Client: The target is a bacterial hydrogenase maturation protease: MMTSSPIGILGVGNLLLSDEGFGVHFIRYLNRRYTLPDQVAILDGGTSGIMLAPFIEDVRLLYVIDTVAVDAEPGSIHCFSEDDVRAGNIQARMSPHQVGLLEILDICRLRDKAPERVRMITVVPADLSTGIDLSARLRPKLAEVMATLTDLLAGENVFPQVKETVSRA

The starting binder is this nanobody: EVQLVESGGGLVQPGRSLTLSCAASGFLFRLKRMGWYRQAPGKQRELVAAIVLDDTQYADSVKGRFTISRDNAKNSIYLQMNSLRPEDTALYYCARSQVINSLDFDVWGQGTQVTVSS

Here is the predicted structure of the unmutated complex.
């Protein structure tokens, strides 16, 4: 088999602040329900700061799942390119995770190892209080973000497969 | 298609050593978490060791006796088992997780039997 273009899926967030953990909840949702083709690498960014640069440097296309603070309906889904994230109006509303990600991407570009494209798939939070669960408003958005990611992956001829209900022994 | 094939099991005497091998397919092998699990008769499957990049994890019962290693050029992981005991007798499975920092493994091999007895 010839080498396929590596694709990264990264979920970021803080699980202790309810909806701010959305990206991490999404990685867990994805892993429970889907098997991705082998060219896809997946990282839970809630616990893995040290692994972030090696992960990013090994992929050509990076999808980042996070929340966003834009003036829109809670639960609405917004996709951004890397250039959109660097624009002033979006940059002023970025989470600390997104600021750190841009810094790492800058270092990777200096090393000529940055992904060719970065896309953010974000959701507007409804509840940022202390808590380990997604709000009732955001819980159904896991499936909607999965559908958005699936459409983007289809454009790259990558197709997640729904996991069977076969028990893991 | 991802396939995990274990080898190296067998019958050994207590106190001896054995090396298990697991060959895997995939061009992103270095970015997958790999692990060894074992299941003794009548017991639940348990984690023995796991590796991603240079980060390793071991069950308490095997620390200091077992070593997991990885050869990315061969797409293989190994389990060096020293000072084997009868309670190490089990079917040993190789496993892979698609999330590189998760122990939620989703691809499993068929297993290789290790029997430690006099």
């Amino acid at each position: 088999m010839m080498t396929s273009s590596p694709i990264g899926i990264l979920g970021v967030g803080n699980l202790l602040l309810s909806d701010e953990g959305f990206g991490v909840h999404f990685i867990r949702y994805l892993n429970r329900r889907y098997t991705l083709p082998d060219q896809v690498a997946i990282l839970d960014g809630g616990t893995s700061g040290i692994m972030l640069a090696p992960f990013i440097e090994d992929v050509r296309l990076l999808y980042v799942i996070d929340t966003v603070a834009v003036d829109a309906e809670p639960g609405s889904i917004h996709c951004f390119s890397e250039d959109d994230v660097r624009a002033g109006n979006i940059q002023a509303r970025m989470s600390p995770h997104q600021v750190g990600l841009l810094e790492i991407l800058d270092i990777c570009r200096l090393r000529d190892k940055a992904p060719e494209r970065v896309r953010m798939i974000t959701v507007v939070p409804a509840d940022l209080s202390t808590g380990i669960d997604l709000s009732a408003r955001l819980r159904p958005k896991l499936a909607e973000v999965m559908a958005t990611l699936t459409d983007l992956l289809a454009g790259e001829n990558v197709f997640p497969q729904v996991k069977e209900t076969v028990s893991r022994a | 298609e991802v396939q995990l094939v274990e080898s190296g099991g067998g019958l050994v005497q207590p106190g001896r050593s054995l090396t298990l091998s697991c060959a895997a397919s995939g061009f992103l092998f270095r970015l997958k978490r790999m692990g060894w699990y074992r299941q003794a008769p009548g017991k639940q499957r348990e984690l023995v060791a796991a590796i991603v990049l240079d980060d390793t994890q071991y069950a308490d019962s095997v620390k200091g006796r077992f070593t997991i290693s990885r050869d990315n050029a061969k797409n293989s992981i190994y389990l060096q088992m020293n000072s084997l005991r009868p309670e190490d007798t089990a079917l040993y499975y190789c496993a892979r997780s698609q999330v590189i920092n998760s122990l939620d493994f989703d691809v499993w091999g068929q297993g290789t039997q290790v029997t430690v007895s006099s």

Where do they meet?

Consultant: Mainly along the target's stretch from D38 to D44. The binder's CDR3 pairs backbone to backbone with target I42 and reaches target N31, while CDR1 lies against the acidic target residues D38 and D58. Numbering runs sequentially along each chain, not by an antibody scheme. All structures and outcomes here are computed predictions, not measurements, and real binding may differ.

Client: What happens with Q98S, D104K and D106Q together in CDR3?

Consultant: Binder Q98 hydrogen-bonds to target N31 and the backbone of target Y34 and L36. Binder D104 bonds to target N31 and R168, while binder D106 only grazes the surface. Predicted binding is greatly reduced, and the mutant has no reliable placement. Lost polar bonds are a plausible cause, but no single substitution can be blamed.

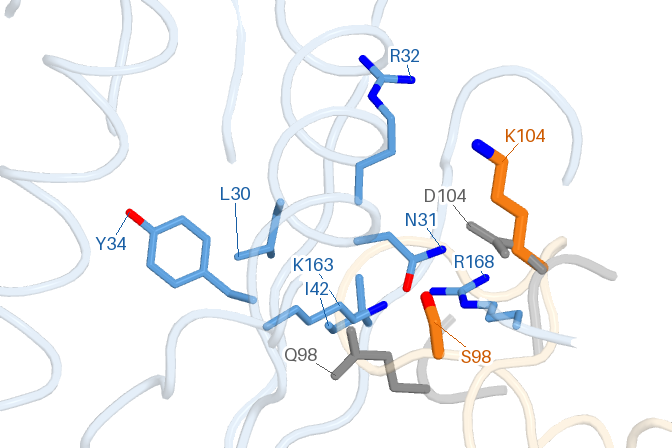
Q98S and D104K, overlaid on the earlier pose near target N31, Y34 and R168, with old side chains gray, new ones orange and target residues blue. Throughout, dashed lines are the polar contacts of just the one model drawn; the description keeps to bonds found in a majority of the models.

Client: And N101D alone?

Consultant: Binder N101 rests against target L43 and D44, hydrogen-bonding to the latter's backbone and to target T47. The substitution sharply reduces predicted binding, leaving no trustworthy pose. Aspartate lacks the amide's hydrogen-bond donor and would put a negative charge beside target D44, either of which could be responsible.

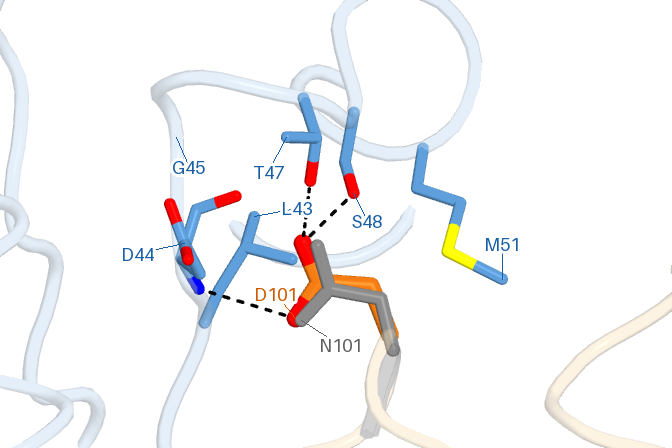
N101D beside target L43, D44 and T47.

Client: What about R30F in CDR1?

Consultant: Binder R30 forms a salt bridge with target D58. Predicted binding is reduced. The mutant's position is too uncertain to read contacts from, but phenylalanine cannot pair with a carboxylate, so the missing charge probably matters.

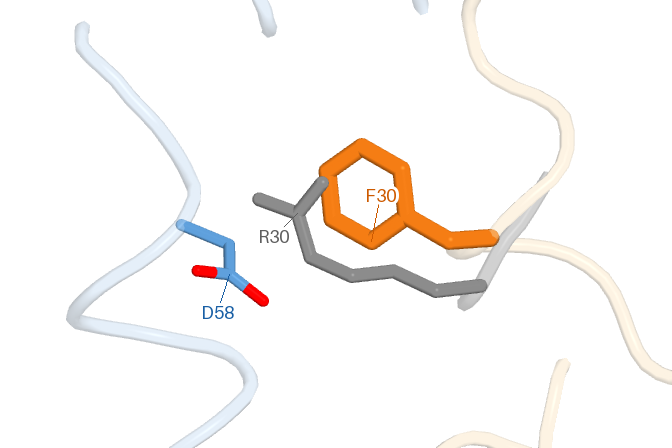
R30F beside target D58.

Client: How does F27L fare?

Consultant: Binder F27 lies against target D38 and bonds to it through its own backbone. Predicted binding is improved, making this the running best. Leucine keeps both contacts and adds target Q39. Elsewhere, binder L53 reaches target P54 and binder N101 reaches target M51, though binder K32 and D104 each lose a hydrogen bond. The smaller side chain may let the nanobody settle differently.

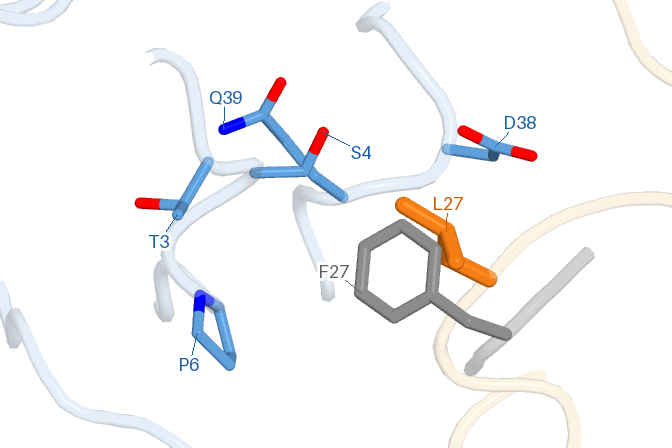
F27L near target P6, D38 and Q39.

Client: Building on that, what do L28R, R30H and S102A do?

Consultant: Binder L28 touches target P6, Q39 and V40, binder R30 pairs with target D58, and binder S102 skims target N31. Here predicted binding is much reduced. Arginine retains only target P6, histidine replaces the salt bridge with a hydrogen bond, and alanine makes no lasting contact. A looser CDR1 fit seems likely, though the effects cannot be separated.

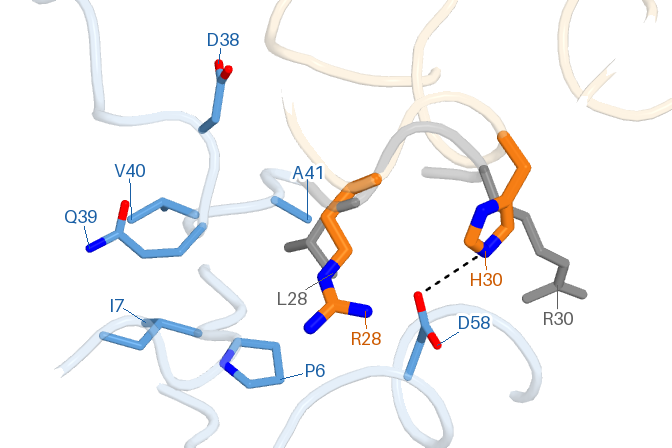
L28R and R30H near target P6, Q39, V40 and D58.

Client: Suppose the substitutions are V99S, F105D and D106I.

Consultant: Binder V99 sits against target I27, N31 and I42, whereas binder F105 and D106 have little or no contact. This mutant's predicted binding is greatly reduced. Serine hydrogen-bonds to target N31 and I42, aspartate bonds to target T35, and isoleucine finds no steady partner. Binder Q98 also loses a backbone pairing with target I42. The new polar bonds may not repay the cost of shedding water and disturbing that pairing.

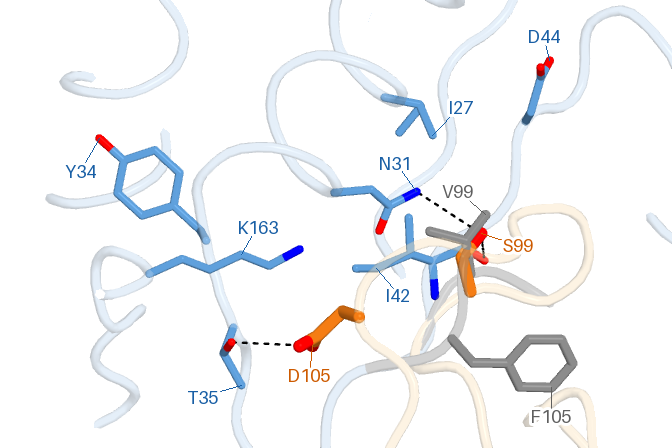
V99S and F105D near target I27, N31, T35 and I42.

Client: What about L28Y, Q98Y and V99L?

Consultant: They replace binder L28 by target P6, binder Q98 with its bonds to target N31, Y34 and L36, and binder V99 by target I42. Predicted binding is heavily reduced, and no dependable pose emerges. All three side chains grow, so crowding is plausible, as is the loss of the glutamine's hydrogen bonds.

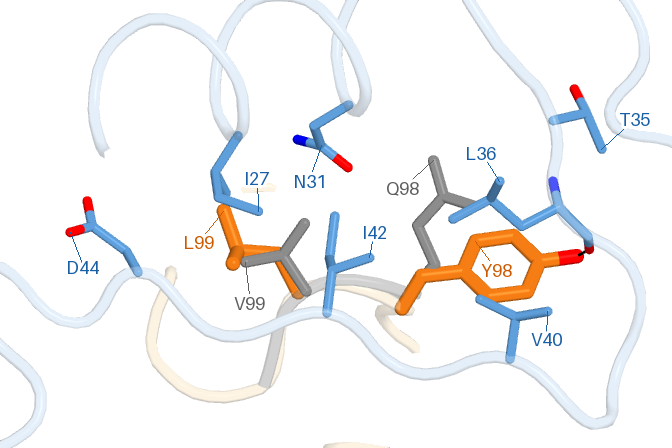
Q98Y and V99L near target N31, L36 and I42.

Client: And Q98E by itself?

Consultant: The amide of binder Q98 bonds to target N31 and the backbone of target Y34 and L36. With glutamate, predicted binding is greatly reduced and the binder cannot be placed with confidence. The shape hardly changes, which suggests that this spot needs a neutral hydrogen-bond donor. A carboxylate cannot donate to backbone carbonyls.

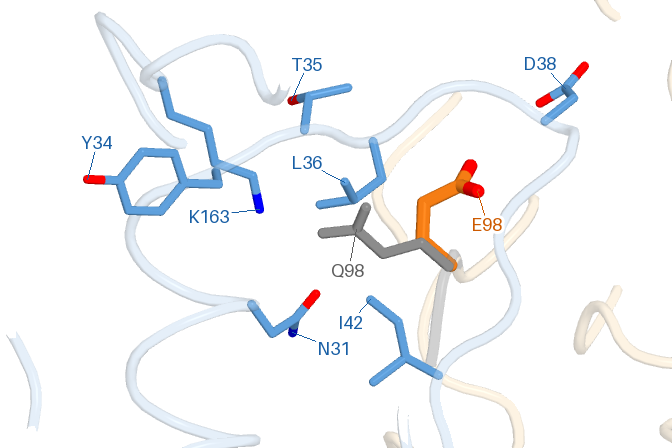
Q98E beside target N31, Y34 and L36.

Client: What comes of L27F, V99N and I100M?

Consultant: Binder L27 touches target D38 and Q39, and binder V99 touches target I27, N31 and I42. Binder I100 pairs with the backbone of target I42 and leans on target L43. The combination reduces predicted binding. Phenylalanine keeps leucine's contacts, asparagine loses target I27, and methionine adds target M51 and F55. The reversal at binder position 27 or the polar residue at 99 may outweigh that extra packing.

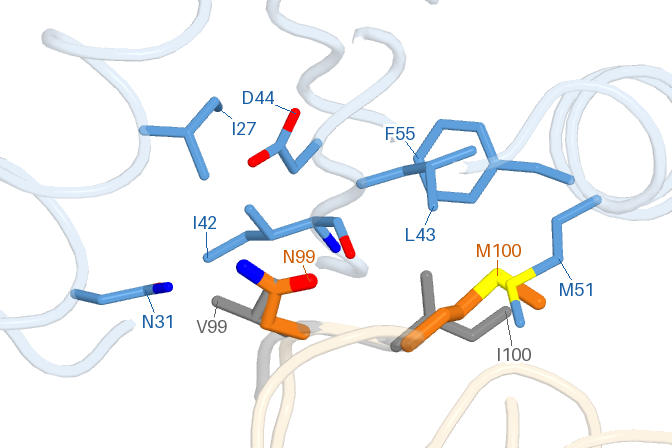
V99N and I100M near target I27, I42, M51 and F55.

Client: How about I100M with L53F and D55Y in CDR2?

Consultant: Binder I100 lies by target I42 and L43, binder L53 touches target P54, and binder D55 has no stable partner. Predicted binding is improved, and all three substitutions join the running best. Methionine again reaches target M51 and F55, phenylalanine covers target M51 and P54, and tyrosine meets target I50 and M51. Binder V52 now touches target M51 too. Burying this hydrophobic patch probably helps, though the credit belongs to the group.

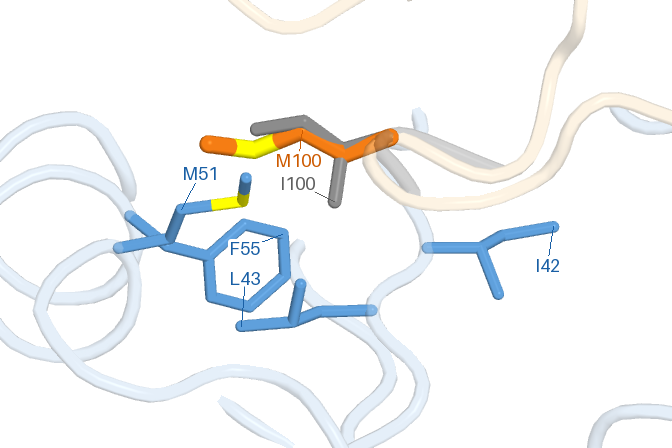
I100M near target L43, M51 and F55.

Client: From there, what do L27F, F53L and V99I give?

Consultant: Binder L27 contacts target D38 and Q39, binder F53 covers target M51 and P54, and binder V99 meets target I27, N31 and I42. The result is reduced predicted binding. Phenylalanine gains target P6, but leucine lets go of target M51 and isoleucine of target I27. Thinner hydrophobic coverage could explain it, though no substitution is isolated.

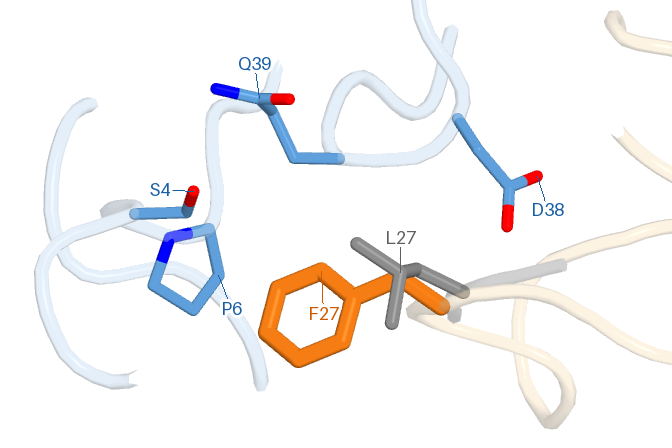
L27F near target P6, D38 and Q39.

Client: What does R33P do?

Consultant: Binder R33, in CDR1, only brushes target M51. Predicted binding is improved, so the running best now carries the proline. It makes no steady target contact itself, but binder L28 gains target A41 and D58, and binder K32 bonds to the backbone of target V40, while binder L27 loses target D38. Proline restricts the backbone and may hold the loop in a favorable shape.

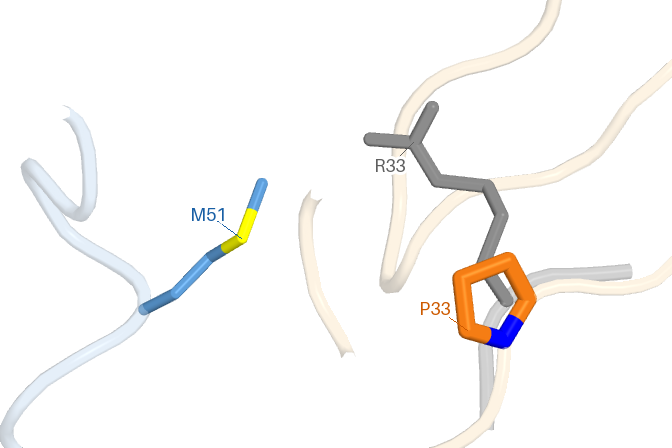
R33P near target M51.

Client: And F53L, V99N and N101H together?

Consultant: Binder F53 covers target M51 and P54, and binder V99 touches target N31 and I42. Binder N101 bonds to target D44 and T47 and touches target M51. Predicted binding is sharply reduced. Leucine and histidine both lose target M51, histidine also loses target T47, and the new asparagine makes only glancing contact. Binder Q98 gives up its bonds to target N31 and Y34, suggesting a disturbance that spreads along CDR3.

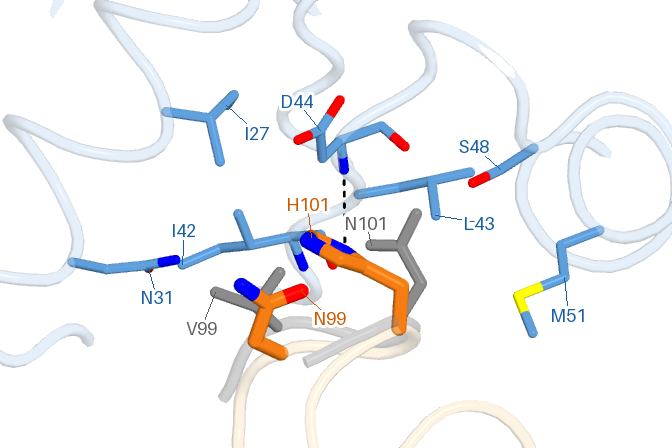
N101H and V99N near target N31, I42, D44 and M51.

Client: What about L28Y on its own?

Consultant: Binder L28 nestles among target P6, Q39, V40, A41 and D58. Tyrosine greatly reduces predicted binding. It lies toward the target's N-terminus, hydrogen-bonding to target S4 and leaving target V40, A41 and D58. Binder V2, L27 and L31 lose contacts as well. The ring is probably too large for the leucine's niche.

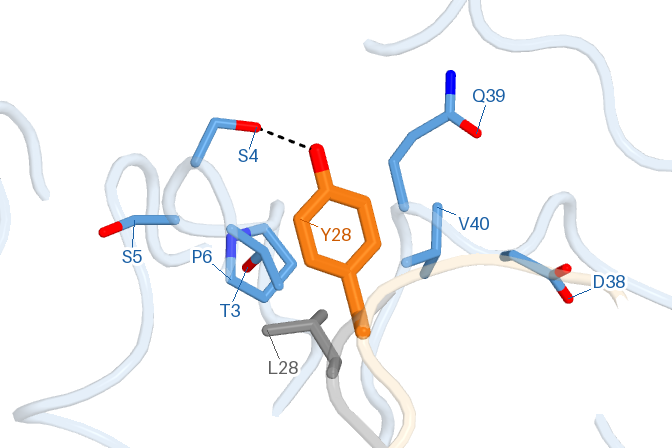
L28Y near target S4, P6, Q39 and V40.

Client: And L31F?

Consultant: Binder L31 fits against target A41, F55 and D58. Predicted binding is again much reduced. Phenylalanine trades target A41 for target P54, while binder L28, K32 and V52 each lose a contact. It is still hydrophobic, so the likely problem is a shape that displaces other parts of the interface.

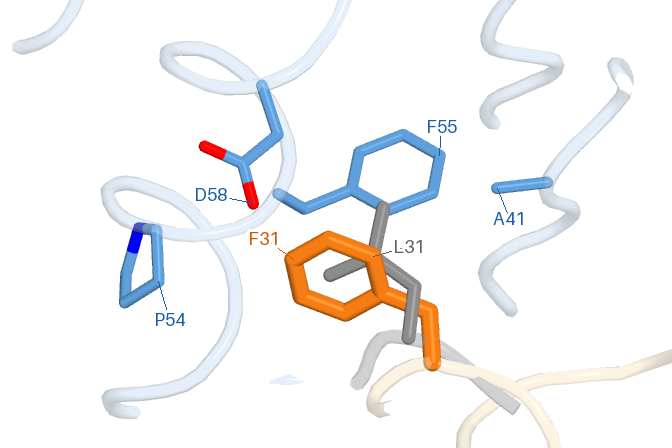
L31F among target A41, P54, F55 and D58.

Client: How does M100F compare with the running best?

Consultant: Binder M100 pairs with the backbone of target I42 and extends over target L43, M51 and F55. For this mutant, predicted binding is strongly reduced. The backbone pairing survives, but the ring misses target M51, as does binder V52, and binder Y55 loses target I50. A flexible chain apparently suits this space better than a rigid ring.

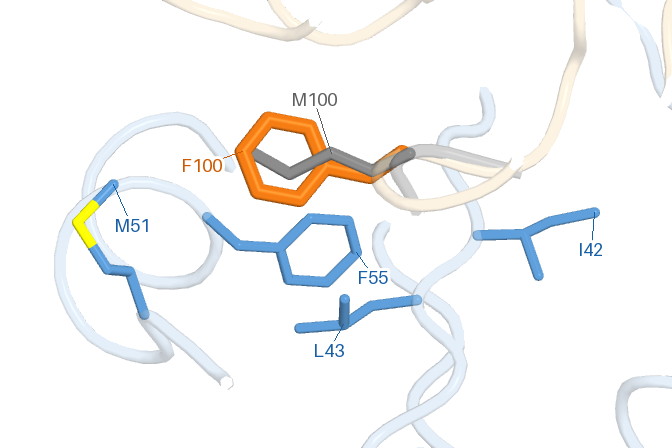
M100F near target I42, L43, M51 and F55.

Client: What happens with D106Y?

Consultant: In the running best, binder D106 forms a salt bridge with target K163. Predicted binding is essentially unchanged, and the substitution is not carried forward. Tyrosine rests on target T35 instead. Either the salt bridge contributes little or the new packing makes up for it.

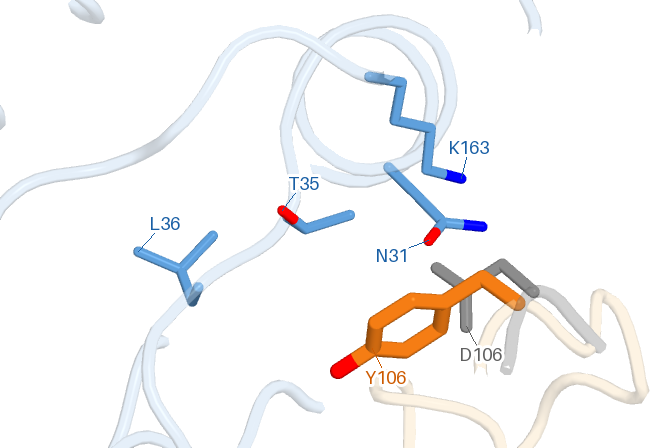
D106Y near target T35 and K163.

Client: And Y55H?

Consultant: Binder Y55 lies on target I50 and M51. Predicted binding stays about the same, so the running best keeps tyrosine. Histidine has no persistent contact, and binder V52 loses target M51. Those contacts seem dispensable, hinting that the earlier joint gain owes more to L53F, I100M or removal of the aspartate.

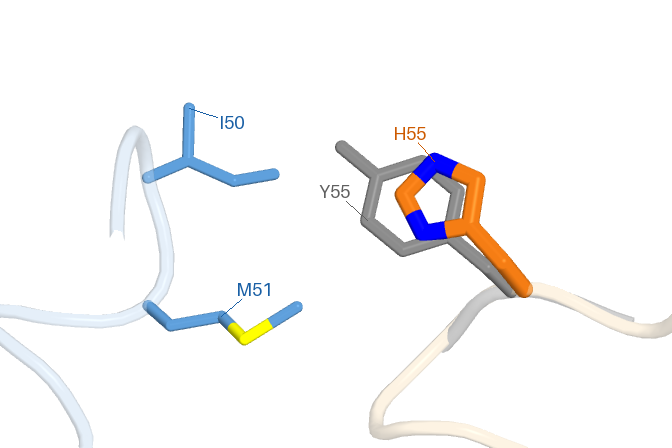
Y55H near target I50 and M51.

Client: Which design is best overall?

Consultant: The one carrying F27L, R33P, L53F, D55Y and I100M. Its predicted binding is greatly improved over the start, and its interface is modelled with confidence. Its sequence is: EVQLVESGGGLVQPGRSLTLSCAASGLLFRLKPMGWYRQAPGKQRELVAAIVFDYTQYADSVKGRFTISRDNAKNSIYLQMNSLRPEDTALYYCARSQVMNSLDFDVWGQGTQVTVSS

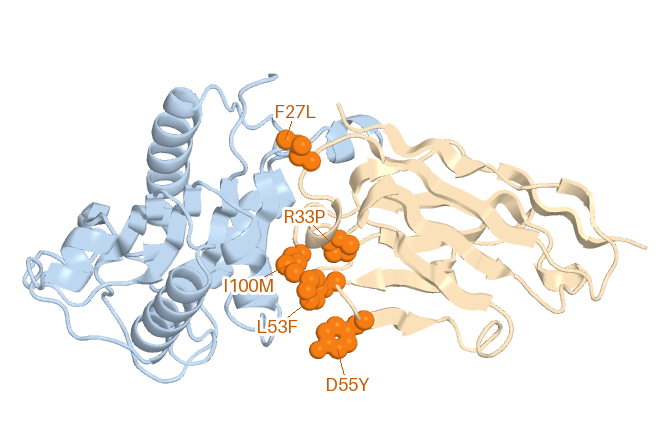
The whole final complex, with the target pale blue, the binder pale orange and the side chains that differ from the start as orange spheres.

Client: So what does this target want from a binder?

Consultant: The predictions favor a CDR3 that pairs with the backbone of target I42, with neutral amides at binder positions 98 and 101. Acidic replacements at either are very costly. Valine is the safest choice at binder 99, although its alternatives appear only alongside other substitutions.

They also favor hydrophobic cover around target M51, P54 and F55, supplied together by binder M100 and F53. In the binder's CDR1, they prefer leucines at 27, 28 and 31, proline at 33, and arginine at 30 facing target D58. Binder positions 55 and 106 appear more tolerant.

Avoid aromatic rings at binder 28, 31 and 100, where predicted binding seems to depend on a close fit, and do not assume that a new hydrogen bond will make up for lost packing.